The antibody Fv in this series covered a largely acidic surface, made of a helix and its neighbouring loops, on the MTTase N-terminal domain of Shewanella RimO, the ribosomal protein uS12 methylthiotransferase. All structures and changes in binding were computed, not measured.

Target sequence: NRIGFVSLGCPKNLVDSERILTQLRIDGYEVTNSYDNADLVIVNTCGFIDAAVEESLDAVREALEENGKVIVTGCLGAKENQIREVHPDVLEITGPHSYEAVLKHVHKYVP

Starting antibody: VH: QVQLQQSGPRLVRPSQTLSLTCAISGDSITNRGYSYSWIRQSPSRGLEWLGRTYWLSKPFNDYAVSVKSRITVNPDTSRNQFTLQLNSVTPEDTALYYCARMPTGRRNSPDGGRDYWGQGTLVTVSS VL: QSALTQPASVSGSPGQSITISCTGTSSDVRNQKKINWYQQHPDKAPKVLLYEVSKRASGVSSRFSGSKSGNTASLTISGLQAEDQADYHCSSKLNPRTYVFGGGTKLTVL

Numbering ran sequentially along each chain rather than by an antibody scheme. The target helix presented Asp58, Glu62, Glu65 and Glu66, interrupted by the basic Arg61. The light chain met these acids with positive side chains, while heavy-chain CDR-H2 stretched from the helix to target Val86, Pro88 and Asp89. Each mutant was built on and compared with the reference, the best design so far.

## Mutant 1: heavy-chain 58, light-chain 97

With heavy-chain Lys58 to Tyr and light-chain Arg97 to Asp, the antibody was predicted to bind far more loosely. Lys58 had hydrogen-bonded to the backbone of target Glu85 and Val86, and Arg97 had paired with target Asp58. An aspartate could be repelled there, but the mutant could not be placed reliably, and neither substitution was isolated. The start remained the reference.

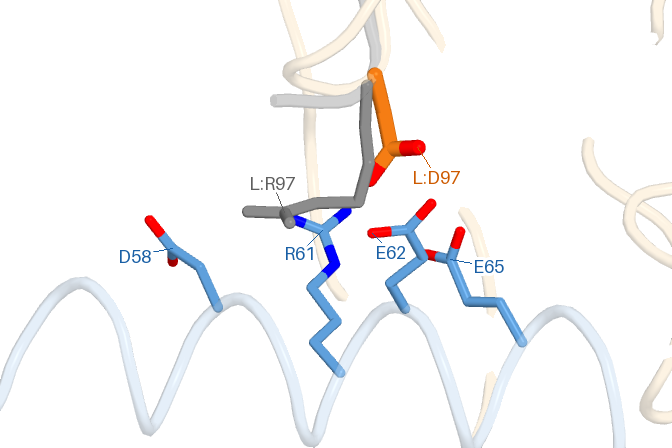
Light-chain Arg97 to Asp, with the old side chain gray, the new one orange, and target Asp58, Arg61, Glu62 and Glu65 blue. Throughout, dashed lines are the polar contacts of just the one model drawn; the discussion ignores those that don't recur across predictions.

## Mutant 2: heavy-chain 106, light-chain 52

Versus the reference, heavy-chain Arg106 to Lys with light-chain Glu52 to Lys was predicted to bind about equally well. Where Arg106 had grazed target Glu66, Lys106 made backbone hydrogen bonds and rested against target Asp36. The light-chain substitution removed a like charge near that same aspartate. However, heavy-chain Arg107 lost its salt bridge to target Asp39, perhaps cancelling these gains. Neither substitution was kept.

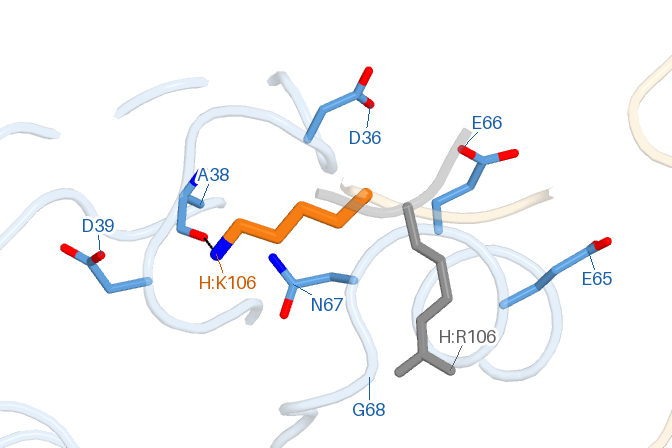
Heavy-chain Arg106 to Lys, near target Asp36, Ala38, Asp39 and Glu66.

## Mutant 3: heavy-chain 52 and 54

The variant with heavy-chain Arg52 to Tyr and Tyr54 to Lys was expected to bind less tightly than the reference. The salt bridge to target Glu65 passed from position 52 to Lys54, leaving Tyr52 with little contact. Tyr54's hydrogen bond to the target backbone disappeared, as did those between heavy-chain Ser57 and target Asp89. Relocating the charge may have unsettled CDR-H2, and the pair was dropped.

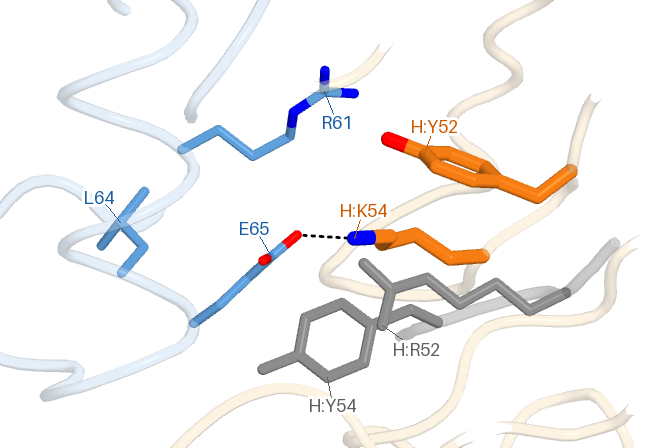
Heavy-chain Arg52 to Tyr and Tyr54 to Lys, with target Arg61, Leu64 and Glu65.

## Mutant 4: light-chain 35 and 96

With light-chain Ile35 to Val and Pro96 to Ile, the antibody was computed to bind slightly more tightly. Position 35 made no lasting target contact in either form. In CDR-L3, proline had only brushed target Asp58, whereas isoleucine lay against Asp58 and Glu62. Even acidic side chains offer carbon atoms for packing, which plausibly explained the gain, though an indirect effect of Val35 remained possible. Both were carried forward.

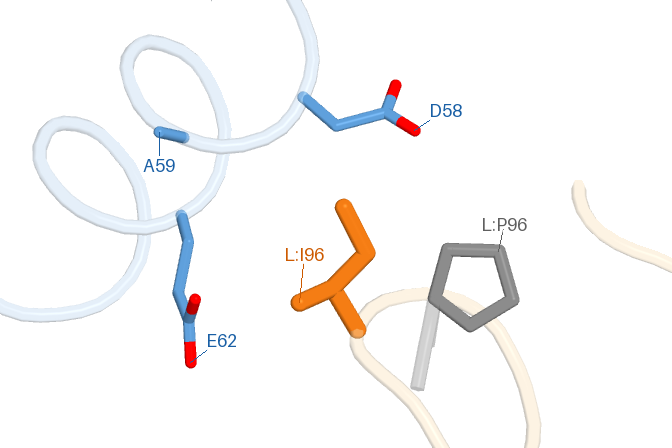
Light-chain Pro96 to Ile, beside target Asp58, Ala59 and Glu62.

## Mutant 5: heavy-chain 54

Versus the reference, heavy-chain Tyr54 to Ser was predicted to bind better. Tyrosine had leaned on target Glu65 and hydrogen-bonded to its backbone. Serine bonded to the glutamate itself, and heavy-chain Leu56 took over the packing. A small hydroxyl-bearing residue apparently satisfied the carboxylate while leaving its neighbour room. This mutant became the reference.

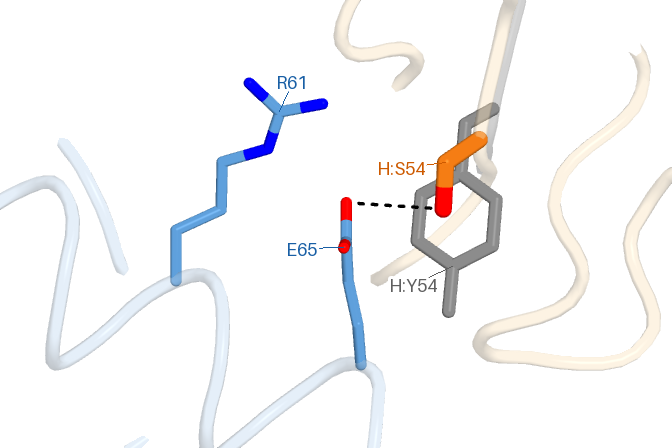
Heavy-chain Tyr54 to Ser, with target Arg61 and Glu65.

## Mutant 6: light-chain 97

The light-chain Arg97 to Ser variant was modelled as binding about as tightly as the reference. Arginine had formed a salt bridge with target Asp58 but also sat near the positive target Arg61. Serine gave up both the attraction and the repulsion, which may have roughly balanced. Arg97 stayed.

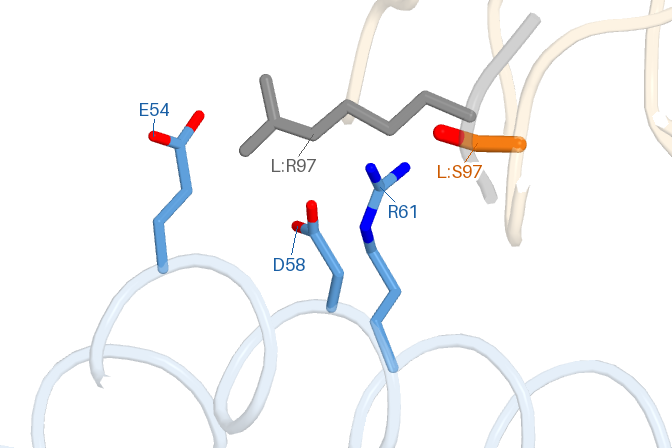
Light-chain Arg97 to Ser, near target Glu54, Asp58 and Arg61.

## Mutant 7: heavy-chain 32, light-chain 31

With heavy-chain Arg32 to Lys and light-chain Asn31 to Tyr, predicted binding was slightly tighter. Lys32 preserved the salt bridge to target Asp89. In CDR-L1, Asn31 had lacked a stable partner, whereas the longer tyrosine packed against target Glu62 and hydrogen-bonded to it. That new contact seemed the likelier contributor, although neither substitution was tested alone. Both entered the reference.

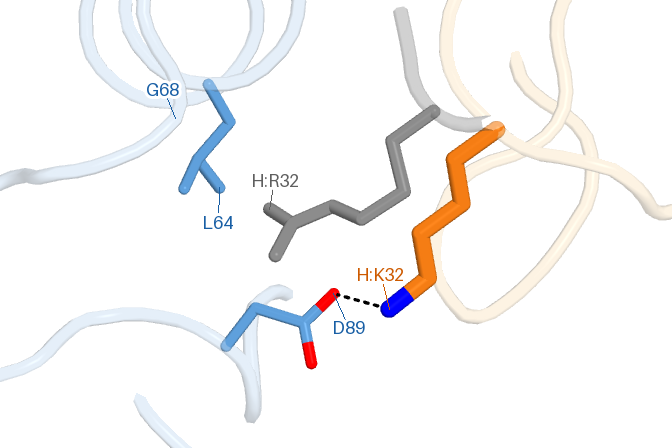
Heavy-chain Arg32 to Lys, with target Leu64, Gly68 and Asp89.

## Mutant 8: light-chain 31 and 96

Versus the reference, light-chain Tyr31 to Arg with Ile96 to Tyr was expected to bind about equally well. Arg31 replaced the tyrosine's contacts to target Glu62 with a salt bridge. Tyr96 retained packing against target Asp58 and Glu62 and added a hydrogen bond to Asp58. A level result from a pair could mean two neutral substitutions or two opposing ones. Neither was adopted.

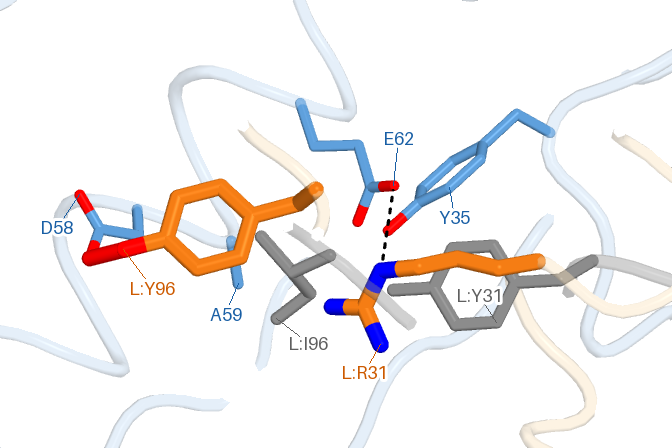
Light-chain Tyr31 to Arg and Ile96 to Tyr, with target Tyr35, Asp58, Ala59 and Glu62.

## Mutant 9: heavy-chain 104, light-chain 96

The variant with heavy-chain Thr104 to Leu and light-chain Ile96 to Leu was computed to bind about as tightly as the reference. Leu96 covered the same target residues as its isomer. In CDR-H3, Leu104 exchanged a hydrogen bond to the backbone of target Glu65 for packing against Glu65 and Glu66, while heavy-chain Lys32 lost its salt bridge. The trades appeared to even out, and the reference stood.

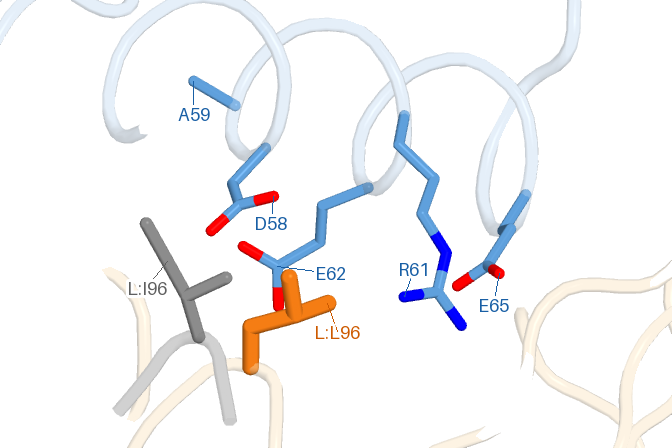
Light-chain Ile96 to Leu, near target Asp58, Arg61 and Glu62.

## Mutant 10: heavy-chain 57, light-chain 34

With heavy-chain Ser57 to Lys and light-chain Lys34 to Ala, the antibody was predicted to bind far more loosely. Lys57 turned a hydrogen bond with target Asp89 into a salt bridge. Alanine, however, could not replace the bridges from Lys34 to target Asp36 and Glu66, and light-chain Tyr31 let go of target Glu62. Removing a positive charge from between those acids was the more plausible cause, though unproven. Both substitutions were discarded.

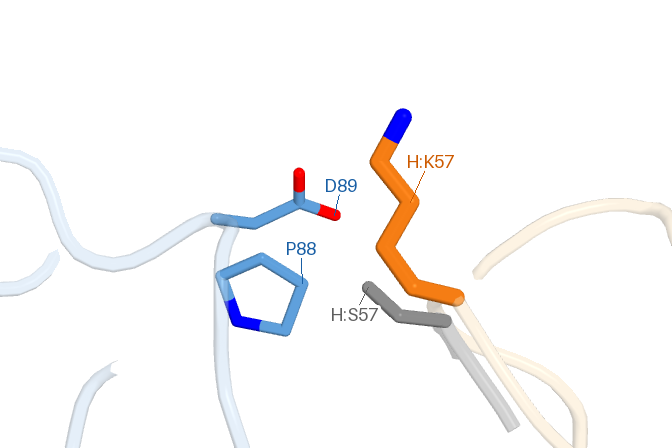
Heavy-chain Ser57 to Lys, beside target Pro88 and Asp89.

## Mutant 11: heavy-chain 54 and 105

Versus the reference, heavy-chain Ser54 to Arg with Gly105 to Asn was predicted to bind far worse. Ser54 had hydrogen-bonded to target Glu65, and Gly105 had skimmed target Glu65 and Glu66. No dependable arrangement emerged for the mutant, so its contacts offered no explanation. Arginine may have been too bulky, or CDR-H3 may have needed glycine's flexibility. The reference was unchanged.

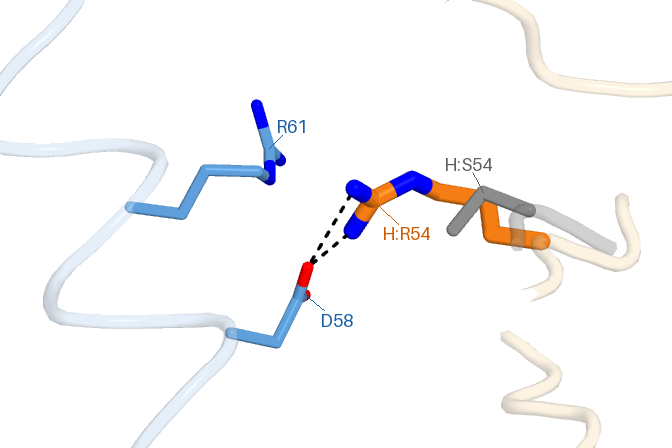
Heavy-chain Ser54 to Arg, with the old antibody laid onto the new pose near target Asp58 and Arg61.

## Mutant 12: light-chain 30

The light-chain Arg30 to Gly variant was expected to bind less tightly than the reference. Arginine's packing against target Val6 vanished, and the adjacent light-chain Tyr31 lost its hold on target Glu62. Glycine both removes a side chain and frees the backbone, so it may have loosened CDR-L1. Arg30 was retained.

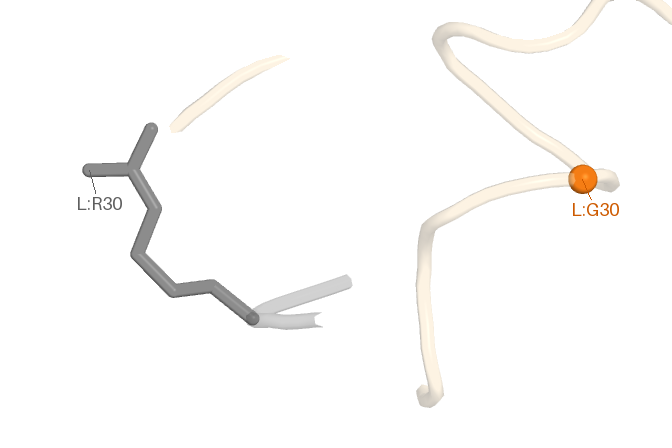
Light-chain Arg30 to Gly, with the old antibody laid onto the new pose and no target residue close enough to draw.

## Mutant 13: light-chain 96

With light-chain Ile96 to Tyr alone, the antibody was computed to bind more loosely. Tyrosine still covered target Asp58 and Glu62 and added packing and a hydrogen bond with target Arg61, so the contacts did not explain the decline. Comparison with mutant 8 suggested that light-chain Arg31 had compensated for Tyr96 there. Ile96 stayed.

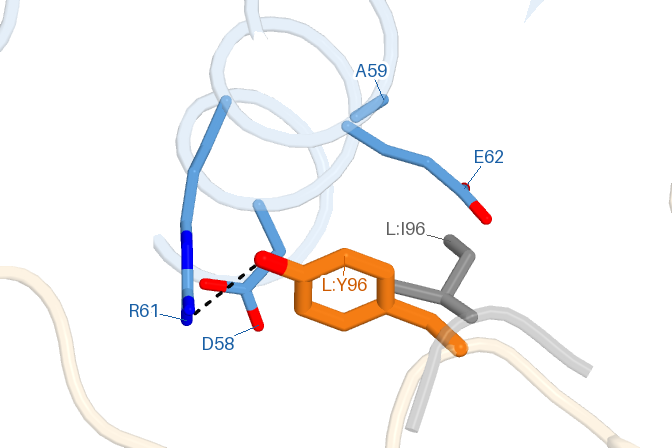
Light-chain Ile96 to Tyr, with target Asp58, Ala59, Arg61 and Glu62.

## Mutant 14: heavy-chain 57 and 106

Versus the reference, heavy-chain Ser57 to Trp with Arg106 to His probably bound worse, according to the prediction. Trp57 gained contact with target Val86 but forfeited serine's hydrogen bond to target Asp89. His106 bonded to the backbone of target Glu66 and Asn67, which arginine had only grazed. Losing the Asp89 bond may have outweighed these additions, and neither substitution was kept.

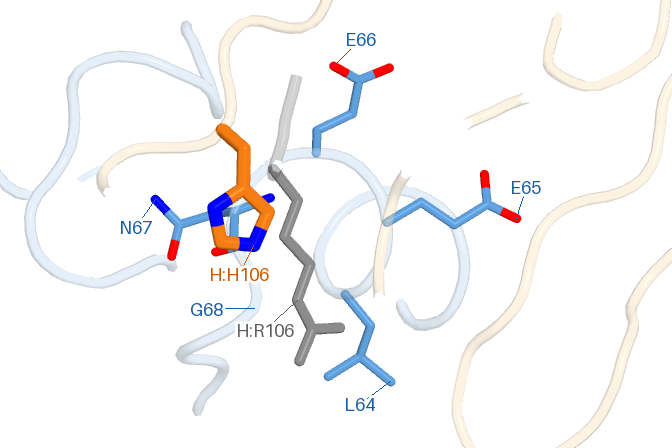
Heavy-chain Arg106 to His, near target Glu65, Glu66, Asn67 and Gly68.

## The resulting design

Mutant 7 was the best overall, carrying heavy-chain Arg32 to Lys and Tyr54 to Ser, plus light-chain Asn31 to Tyr, Ile35 to Val and Pro96 to Ile. It was predicted to bind far better than the start, with moderate confidence in its modelled interface.

Final antibody: VH: QVQLQQSGPRLVRPSQTLSLTCAISGDSITNKGYSYSWIRQSPSRGLEWLGRTSWLSKPFNDYAVSVKSRITVNPDTSRNQFTLQLNSVTPEDTALYYCARMPTGRRNSPDGGRDYWGQGTLVTVSS VL: QSALTQPASVSGSPGQSITISCTGTSSDVRYQKKVNWYQQHPDKAPKVLLYEVSKRASGVSSRFSGSKSGNTASLTISGLQAEDQADYHCSSKLNIRTYVFGGGTKLTVL

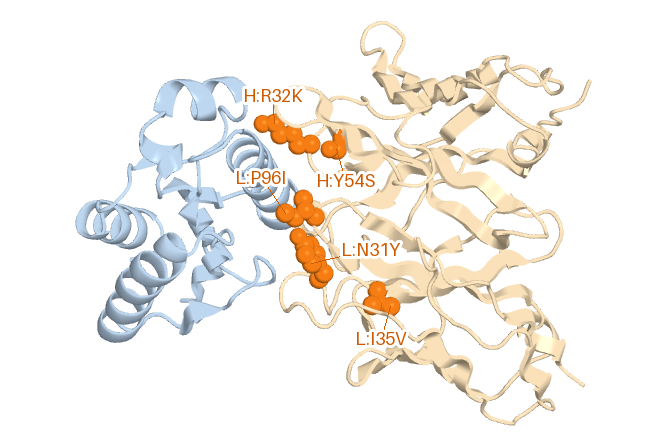
The whole final complex, with the target pale blue, the antibody pale orange and side chains that differ from the start as orange spheres.

## What the predictions favored

The favored interface matched target acids with positive side chains: light-chain Lys34 with Asp36 and Glu66, light-chain Lys93 with Glu62, heavy-chain Arg52 with Glu65, and heavy-chain Lys32 with Asp89. Positive charge was dispensable at light-chain 97, close to target Arg61, which paired with heavy-chain Asp62.

Around those charges, the predictions favored a small hydrogen-bonding residue at heavy-chain 54, an aliphatic one at light-chain 96, and a side chain long enough to reach target Glu62 from light-chain 31. Heavy-chain Leu56 and Phe60, never varied, supplied hydrophobic packing.

The clearest things to avoid were glycine at light-chain 30 and tyrosine alone at light-chain 96. Paired substitutions also cautioned, less directly, against removing light-chain Lys34 or heavy-chain Arg52, placing an acid at light-chain 97, or putting long or bulky side chains at heavy-chain 54 and 57.